The starting design was a 122-residue nanobody directed against a DUF3892 domain-containing protein.

Target sequence: MEVENMTNRNGNKVPNQFIIIDDDENILFQSYNTIIAKIDGKNGKIFLDANYWDYSKTTGKYRNIFLNESKKETEKKIKSGEYELVDLN

Starting nanobody: QVQLVESGGGLVQPGGSLRLSCAASGFEGPINKMGWYRQAPGKQRELVARFLPRGFTRYADSVKGRFTISGDNAKNTVYLQMNSLKPEDTAVYYCNAAEPSGRSPDDLDEYWGQGTQVTVSS

A model of the two together, with the target as the first chain:
């Protein structure tokens, strides 16, 4: 398991926002103590935490950086089923 | 038929640099399913660097900060930039690629190149 602070778009490390690569090579975004998103390491499928994926402005900001897309794009992908809402915590 | 051809190996002094290339043909998967492994004499093959989905990367602890994996989708080629080389980096370096087996999207077939020798010595 590897954990690093997220880097913002200016290249600076951001406190309390983490990128985790687990032992199965899944990639997780953790905001403070809450897992927000998971990318499956084998197939690239994206899961968002059903309760917390859009919990706060801070979470949304760094989720957008993690996913490299806007909230609008994310909402569209949830609606279409491309992203799956699950309990990640 | 998938073929992976490594190049760029050689003899280099400690502290030196090398850039390895791996050209893929017959591989239908994206370059983000490719990576680099190495095997030193008498040791098991180990991960050096590989792509993960959505542009993420994974490195062995021993090479972090010194090695950089990159790719060129147009050329189906993956690179390994190796800086600050140490004698312990001496190994045969292998390119690896994976693609779905046809049975399930979670089952992957792996392909390996023939390897390129890197020797770091005074």
């Amino acid at each position: 398991m590897e954990v690093e602070n997220m880097t913002n778009r200016n290249g600076n490390k951001v406190p309390n926002q983490f990128i985790i690569i687990d032992d199965d090579e899944n990639i997780l975004f953790q905001s403070y103590n809450t897992i927000i998103a998971k990318i499956d390491g084998k197939n690239g499928k994206i899961f968002l935490d059903a309760n917390y994926w859009d919990y706060s402005k801070t979470t949304g900001k760094y989720r957008n950086i993690f996913l490299n897309e806007s909230k609008k794009e994310t909402e569209k992908k949830i609606k279409s089923g491309e992203y799956e809402l699950v309990d990640l915590n | 038929q998938v073929q992976l051809v490594e190049s760029g190996g050689g003899l280099v002094q400690p502290g030196g640099s090398l850039r390895l290339s791996c050209a893929a043909s017959g591989f239908e998967g994206p370059i983000n399913k490719m990576g680099w492994y190495r095997q030193a004499p008498g040791k098991q093959r180990e991960l050096v660097a590989r792509f993960l989905p959505r542009g993420f990367t994974r490195y062995a602890d021993s090479v972090k900060g010194r090695f950089t994996i990159s790719g060129d989708n147009a050329k189906n080629t993956v690179y390994l930039q190796m800086n600050s080389l140490k004698p312990e980096d001496t190994a045969v370096y292998y390119c690896n690629a994976a693609e779905p087996s046809g049975r399930s999207p979670d089952d992957l077939d792996e392909y390996w190149g023939q390897g390129t020798q890197v020797t770091v010595s005074s």

The nanobody sat on the target mainly through CDR2. Its L52 and F56 covered a hydrophobic patch formed by target I19, I21, I27, I39 and F66, while R50, R58 and framework K64 paired with nearby target glutamates. P53 and the CDR1 residue K33 met the target loop around G41 and K42. Numbering runs sequentially along each chain, and residues belong to the binder unless assigned to the target. All structures and binding effects were predicted from computer models, and none was measured. Each variant was compared with the parent sequence, the best design up to that point.

The first variant was L52N+F56Y+T57W+R58L. L52 and F56 had covered the hydrophobic patch, T57 had grazed target I21, and R58 had formed salt bridges with target E2 and E25. With these replacements introduced, predicted affinity fell sharply. No reliable complex emerged, plausibly because polar groups entered the patch while a charge partner was removed.

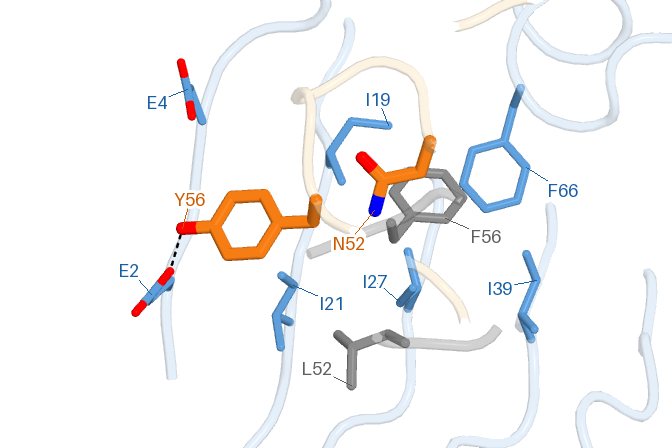
F56Y and L52N near target I19, I21, I27, I39 and F66, with old side chains gray, new ones orange and target residues blue. Throughout, dashed lines are the polar contacts of just the one model drawn; the text goes by what most predictions agree on, which may be fewer bonds.

In R50A+L52P+F56L+D106N, the same hydrophobic pair was replaced, along with R50, which paired with target E25, and D106 in CDR3, which brushed target N43. The set likely made the nanobody a much looser binder. Its placement was uncertain, and smaller side chains may have left both the patch and the glutamate poorly covered.

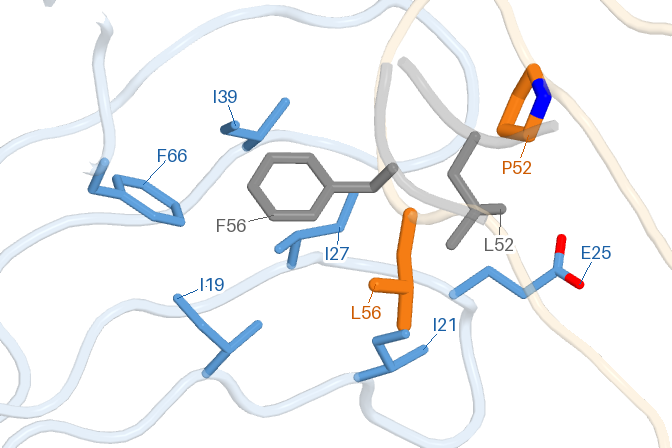
F56L and L52P, laid onto the parent's pose, near target I19, I21, E25, I27, I39 and F66.

R50K+R54I+Y59N+D106S followed. R54 had lain against target I39 and I46, hydrogen-bonded to the target L67 backbone and paired with target E69. R50 had engaged target E25, while Y59 and D106 were peripheral. In this variant, the modelled interaction was greatly weakened. No dependable arrangement was found; isoleucine cannot supply arginine's polar contacts, and lysine may be an imperfect substitute at position 50.

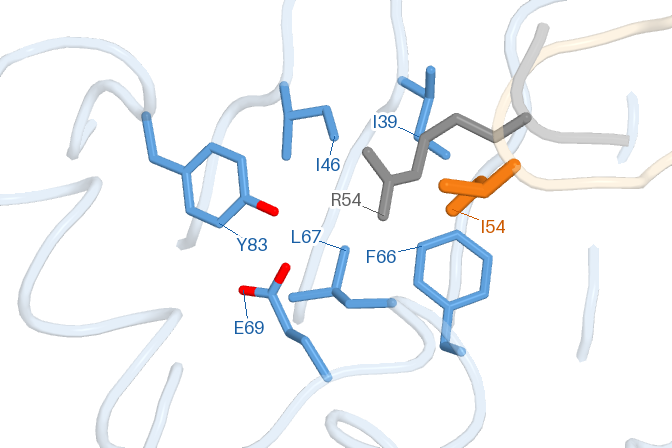
R54I near target I39, I46, F66, L67, E69 and Y83.

L52I+F56N was confined to the patch, where L52 had contacted target I21, E25 and I27, and F56 target I19, I27, I39 and F66. Judged against the parent sequence, it conferred far poorer predicted binding. The model could not place it with confidence. Exchanging a broad ring for a small amide was the likelier cause, although isoleucine's different branching could have contributed.

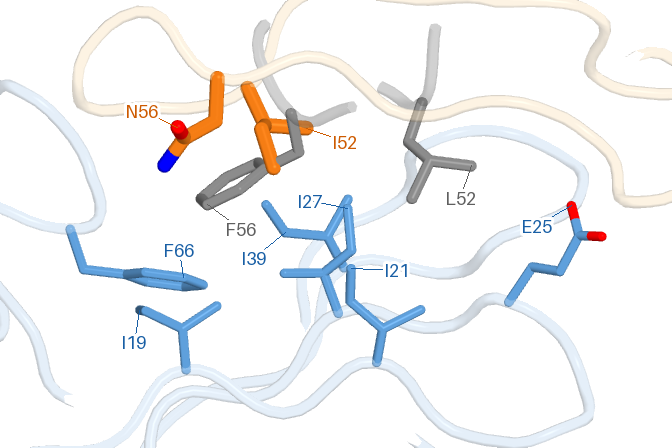
F56N and L52I near target I19, I21, E25, I27, I39 and F66.

Y59I+P100L changed a tyrosine that skimmed target E2 and a CDR3 proline with no persistent target contact. Computed affinity rose, and the variant became the parent sequence. L100 rested against target N43, whereas I59 made no lasting contact. K33 gained a salt bridge with target E25, and N32 replaced it as hydrogen-bond partner of the target K42 backbone, although K64 lost target E2 and R54 its bond to target L67. The longer reach of leucine may have helped CDR3 engage the target loop.

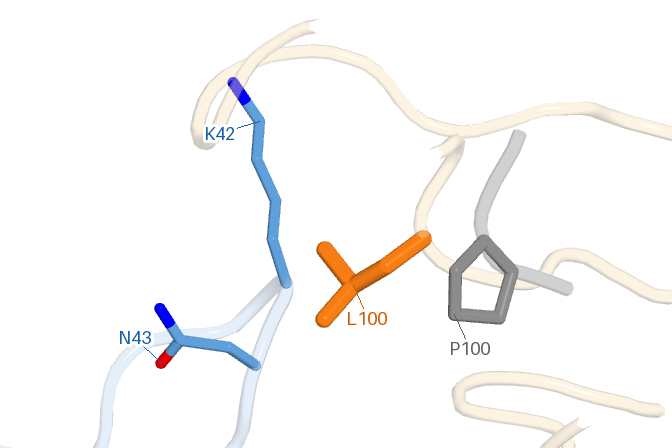
P100L near target K42 and N43.

L52E+L100A altered the leucine over target I21, E25 and I27 and the one against target N43. The result was expected to be a much looser binder. No credible complex formed in the model, probably because a carboxylate was ill suited to a site between hydrophobic residues and another acid.

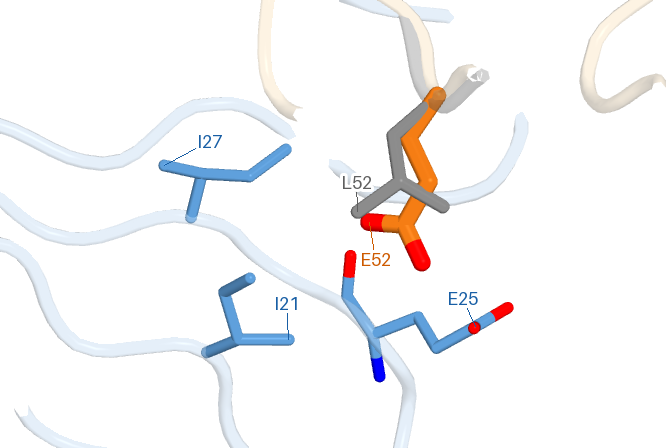
L52E, laid onto the parent's pose, near target I21, E25 and I27.

F56L+L100F exchanged side chains between the hydrophobic patch and the contact with target N43. The predicted interaction was severely weakened, and the binding geometry was unresolved. Leucine may have been too small to span the surface that F56 covered, although a poor fit of F100 could not be excluded.

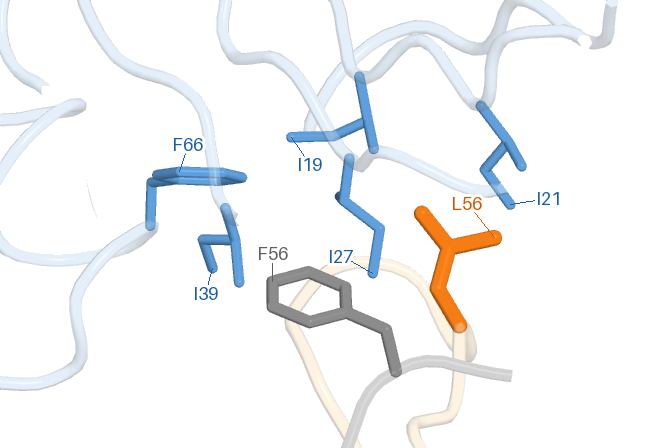
F56L near target I19, I21, I27, I39 and F66.

R50N+L52M changed two residues that met target E25, one through a salt bridge and the other while also covering target I21 and I27. It conferred greatly diminished computed binding, with no trustworthy pose. Asparagine lacks arginine's charge and reach, and flexible methionine may not have reproduced leucine's fit.

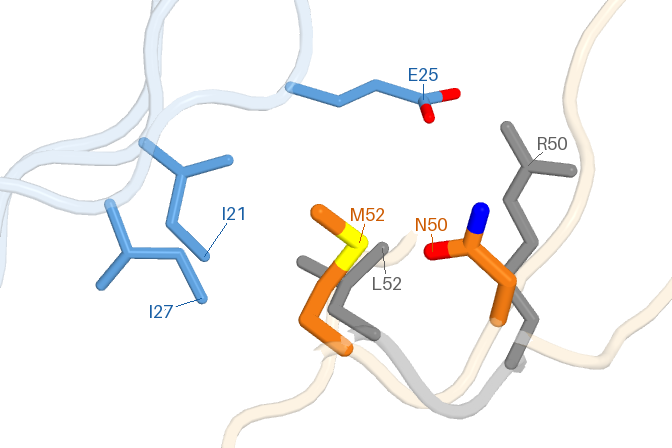
L52M and R50N near target I21, E25 and I27.

K33V+D106G replaced the lysine paired with target E25 and an aspartate whose backbone hydrogen-bonded to target K42. Predicted affinity fell. The nanobody shifted, bringing V33 against target N43 and N32 against target G44, and leaving G106 faintly in contact with target K45 and G81. L52 lost target I21 and E25, suggesting that the lysine's salt bridge had helped keep CDR2 aligned.

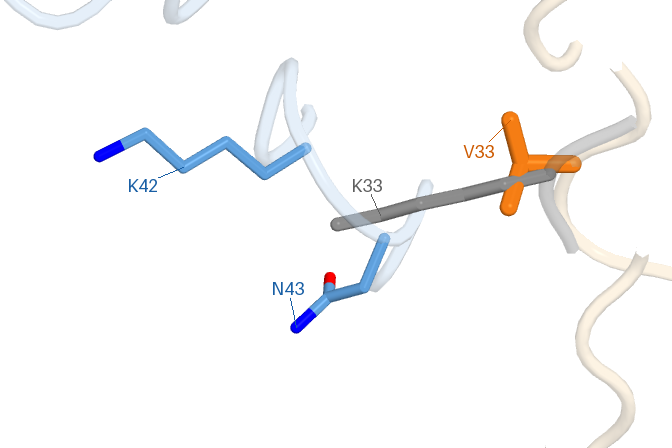
K33V near target K42 and N43, with the parent laid onto the new pose.

In P53G+R58S, the proline had rested on target G41 and G44, and the arginine had paired with target E2 and E25 and lain against target I21. The pair likely made a far looser binder, for which no orientation was convincing. Serine could not replace the salt bridges, and glycine may have loosened CDR2.

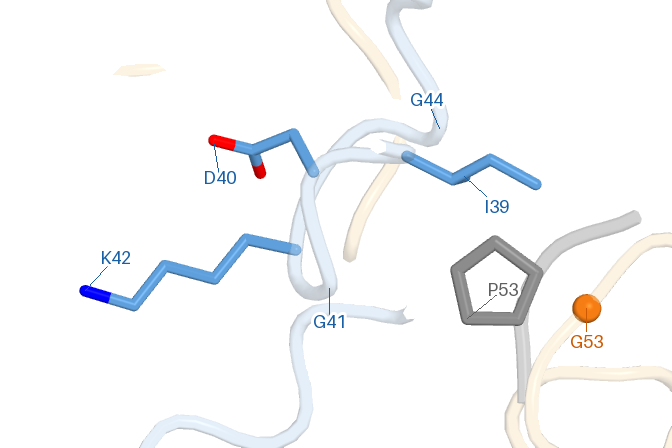
P53G, laid onto the parent's pose, near target I39, D40, G41, K42 and G44.

T57V+D106Y changed the threonine at the edge of target I21 and the aspartate whose backbone bonded to target K42. The modelled interaction was strengthened, and both replacements were carried forward. V57 remained marginal, Y106 lay against target D40, and R58 added close contact with target E2. Removing a negative charge near an acidic surface may have mattered as much as adding a ring, but the two replacements were not separated.

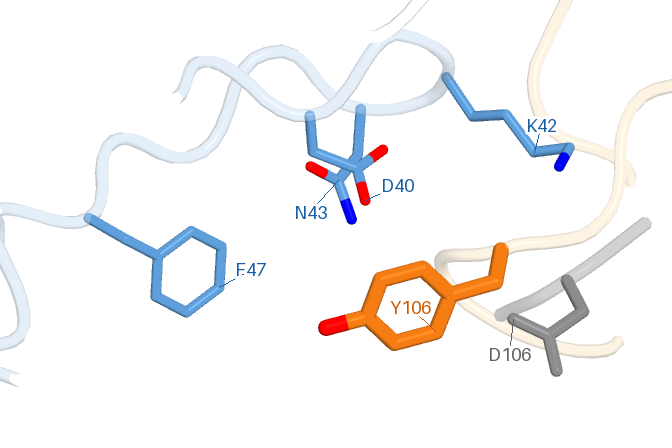
D106Y near target D40, K42, N43 and F47.

V57I+I59Y+L100P+Y106D restored three starting residues and enlarged a fourth. L100 and Y106 had contacted target N43 and D40, while V57 and I59 had contributed little surface. The set conferred much poorer predicted binding. D106 hydrogen-bonded to target N43 and K64 regained target E2, but P100 lost contact, K33 left target E25, N32 released target K42, and D61 came near the like charge of target E2. This supported the value of the earlier CDR3 replacements without isolating either.

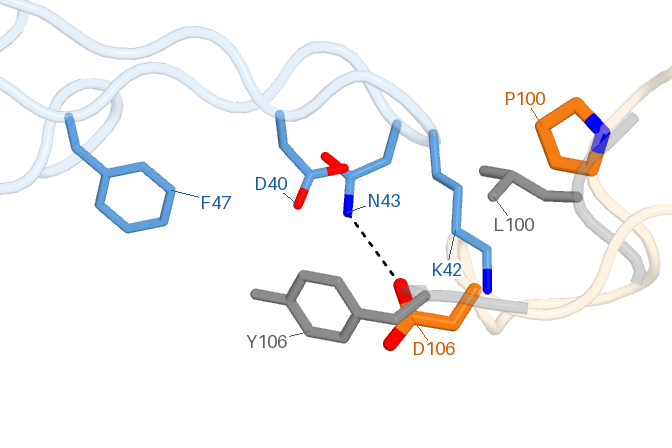
Y106D and L100P near target D40, K42, N43 and F47.

M34V+P53F changed a methionine with no regular target contact and the proline on target G41 and G44. Computed affinity held steady, and the parent sequence was retained. F53 spread along the target loop from G41 to G44, while V34 stayed off the interface. K33 and R54 gained hydrogen bonds to the backbones of target G41 and L67, but N32 and R54 lost theirs to target K42 and G44, so gains and losses may have cancelled.

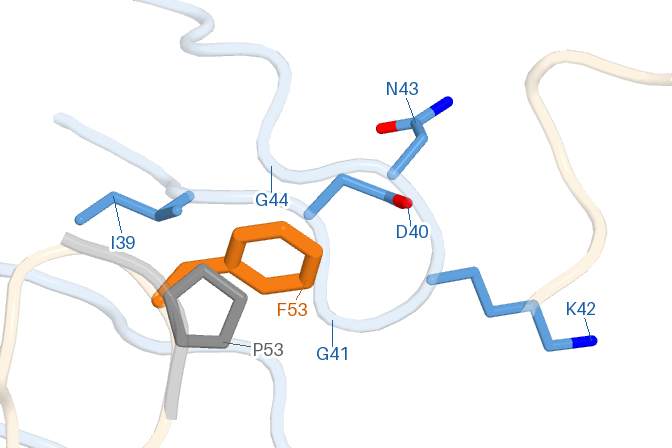
P53F near target I39, D40, G41, K42, N43 and G44.

R50K+L52P+R58T+P105L altered all three CDR2 residues around target E25, plus a proline whose backbone bonded to target N43. It was expected to bind far more loosely, and no well-defined complex was obtained. Disruption of both the charge network and the adjoining hydrophobic contact offered a plausible explanation.

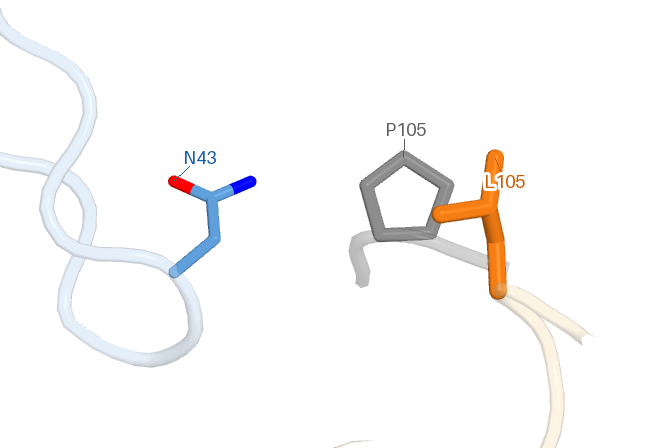
P105L, laid onto the parent's pose, near target N43.

N32D+P53S+D107M+L108V centred on the target loop. N32 had bonded to the target K42 backbone, L108 had leaned on that residue, D107 had grazed it, and P53 had covered target G41 and G44. The predicted interaction was greatly weakened. D32 and M107 made no persistent contact, S53 and V108 touched only lightly, and R58 lost target E2. Smaller side chains at positions 53 and 108 probably left the loop less well held.

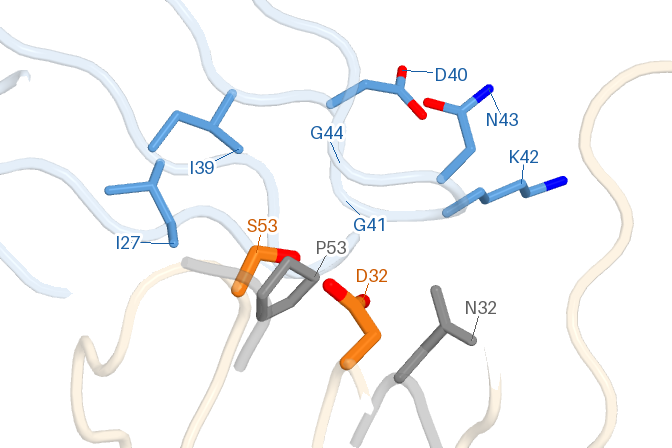
P53S and N32D near target I27, I39, D40, G41, K42, N43 and G44.

P53F+I59Y+Y106S+D109E changed the proline on target G41 and G44, the tyrosine on target D40, and two residues without stable contacts. It conferred improved predicted binding and was adopted. F53 again spanned the target loop, with the same exchange of backbone hydrogen bonds as before. Y59 and S106 touched the target only lightly, E109 made no lasting contact, and R54 approached the like charge of target K77. Since M34V+P53F had been neutral, the contacts did not fully explain the gain.

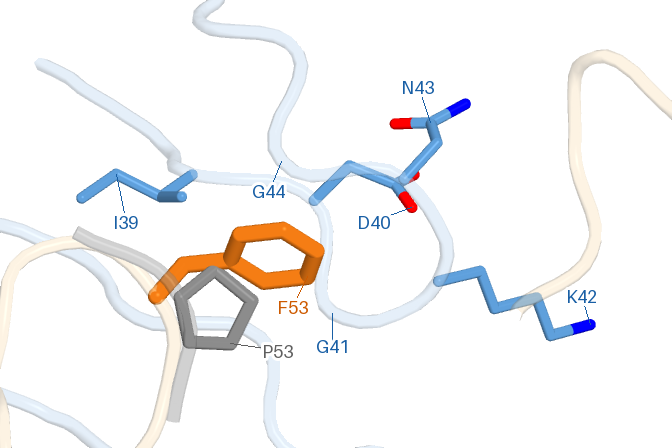
P53F near target I39, D40, G41, K42, N43 and G44.

This variant was the best overall and was predicted to bind far better than the starting design, through a confidently modelled interface. It differed from the start by P53F+T57V+P100L+D106S+D109E.

Final nanobody: QVQLVESGGGLVQPGGSLRLSCAASGFEGPINKMGWYRQAPGKQRELVARFLFRGFVRYADSVKGRFTISGDNAKNTVYLQMNSLKPEDTAVYYCNAAELSGRSPSDLEEYWGQGTQVTVSS

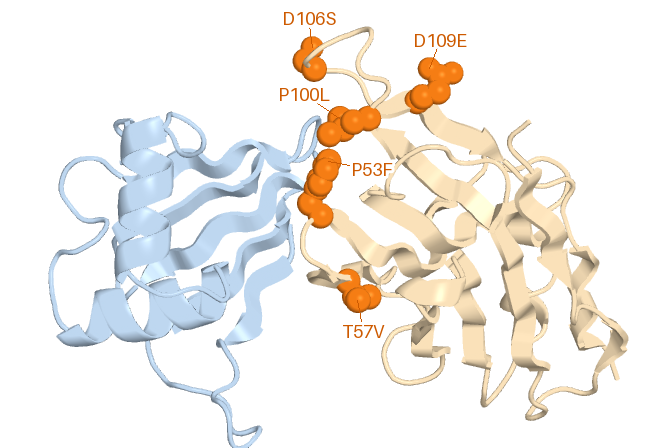
The final complex, with the target pale blue, the nanobody pale orange and side chains that differ from the start as orange spheres.

For this target, the predictions favored a hydrophobic CDR2 core bordered by positive charge. L52 and F56 covered the nonpolar patch, K33, R50 and R58 converged on target E25, and R54 combined contact with target I39 with hydrogen bonds to target L67 and Y83. Every variant that altered one of these fared worse, though always alongside other replacements. The target loop from G41 to G44 was best served by proline or phenylalanine at position 53 and leucines at 100 and 108, with an uncharged tyrosine or serine at 106. The models argued against polar or smaller residues over the patch, even conservative exchanges in the core, glycine or serine at position 53, and removal of the basic side chains facing the target's glutamates.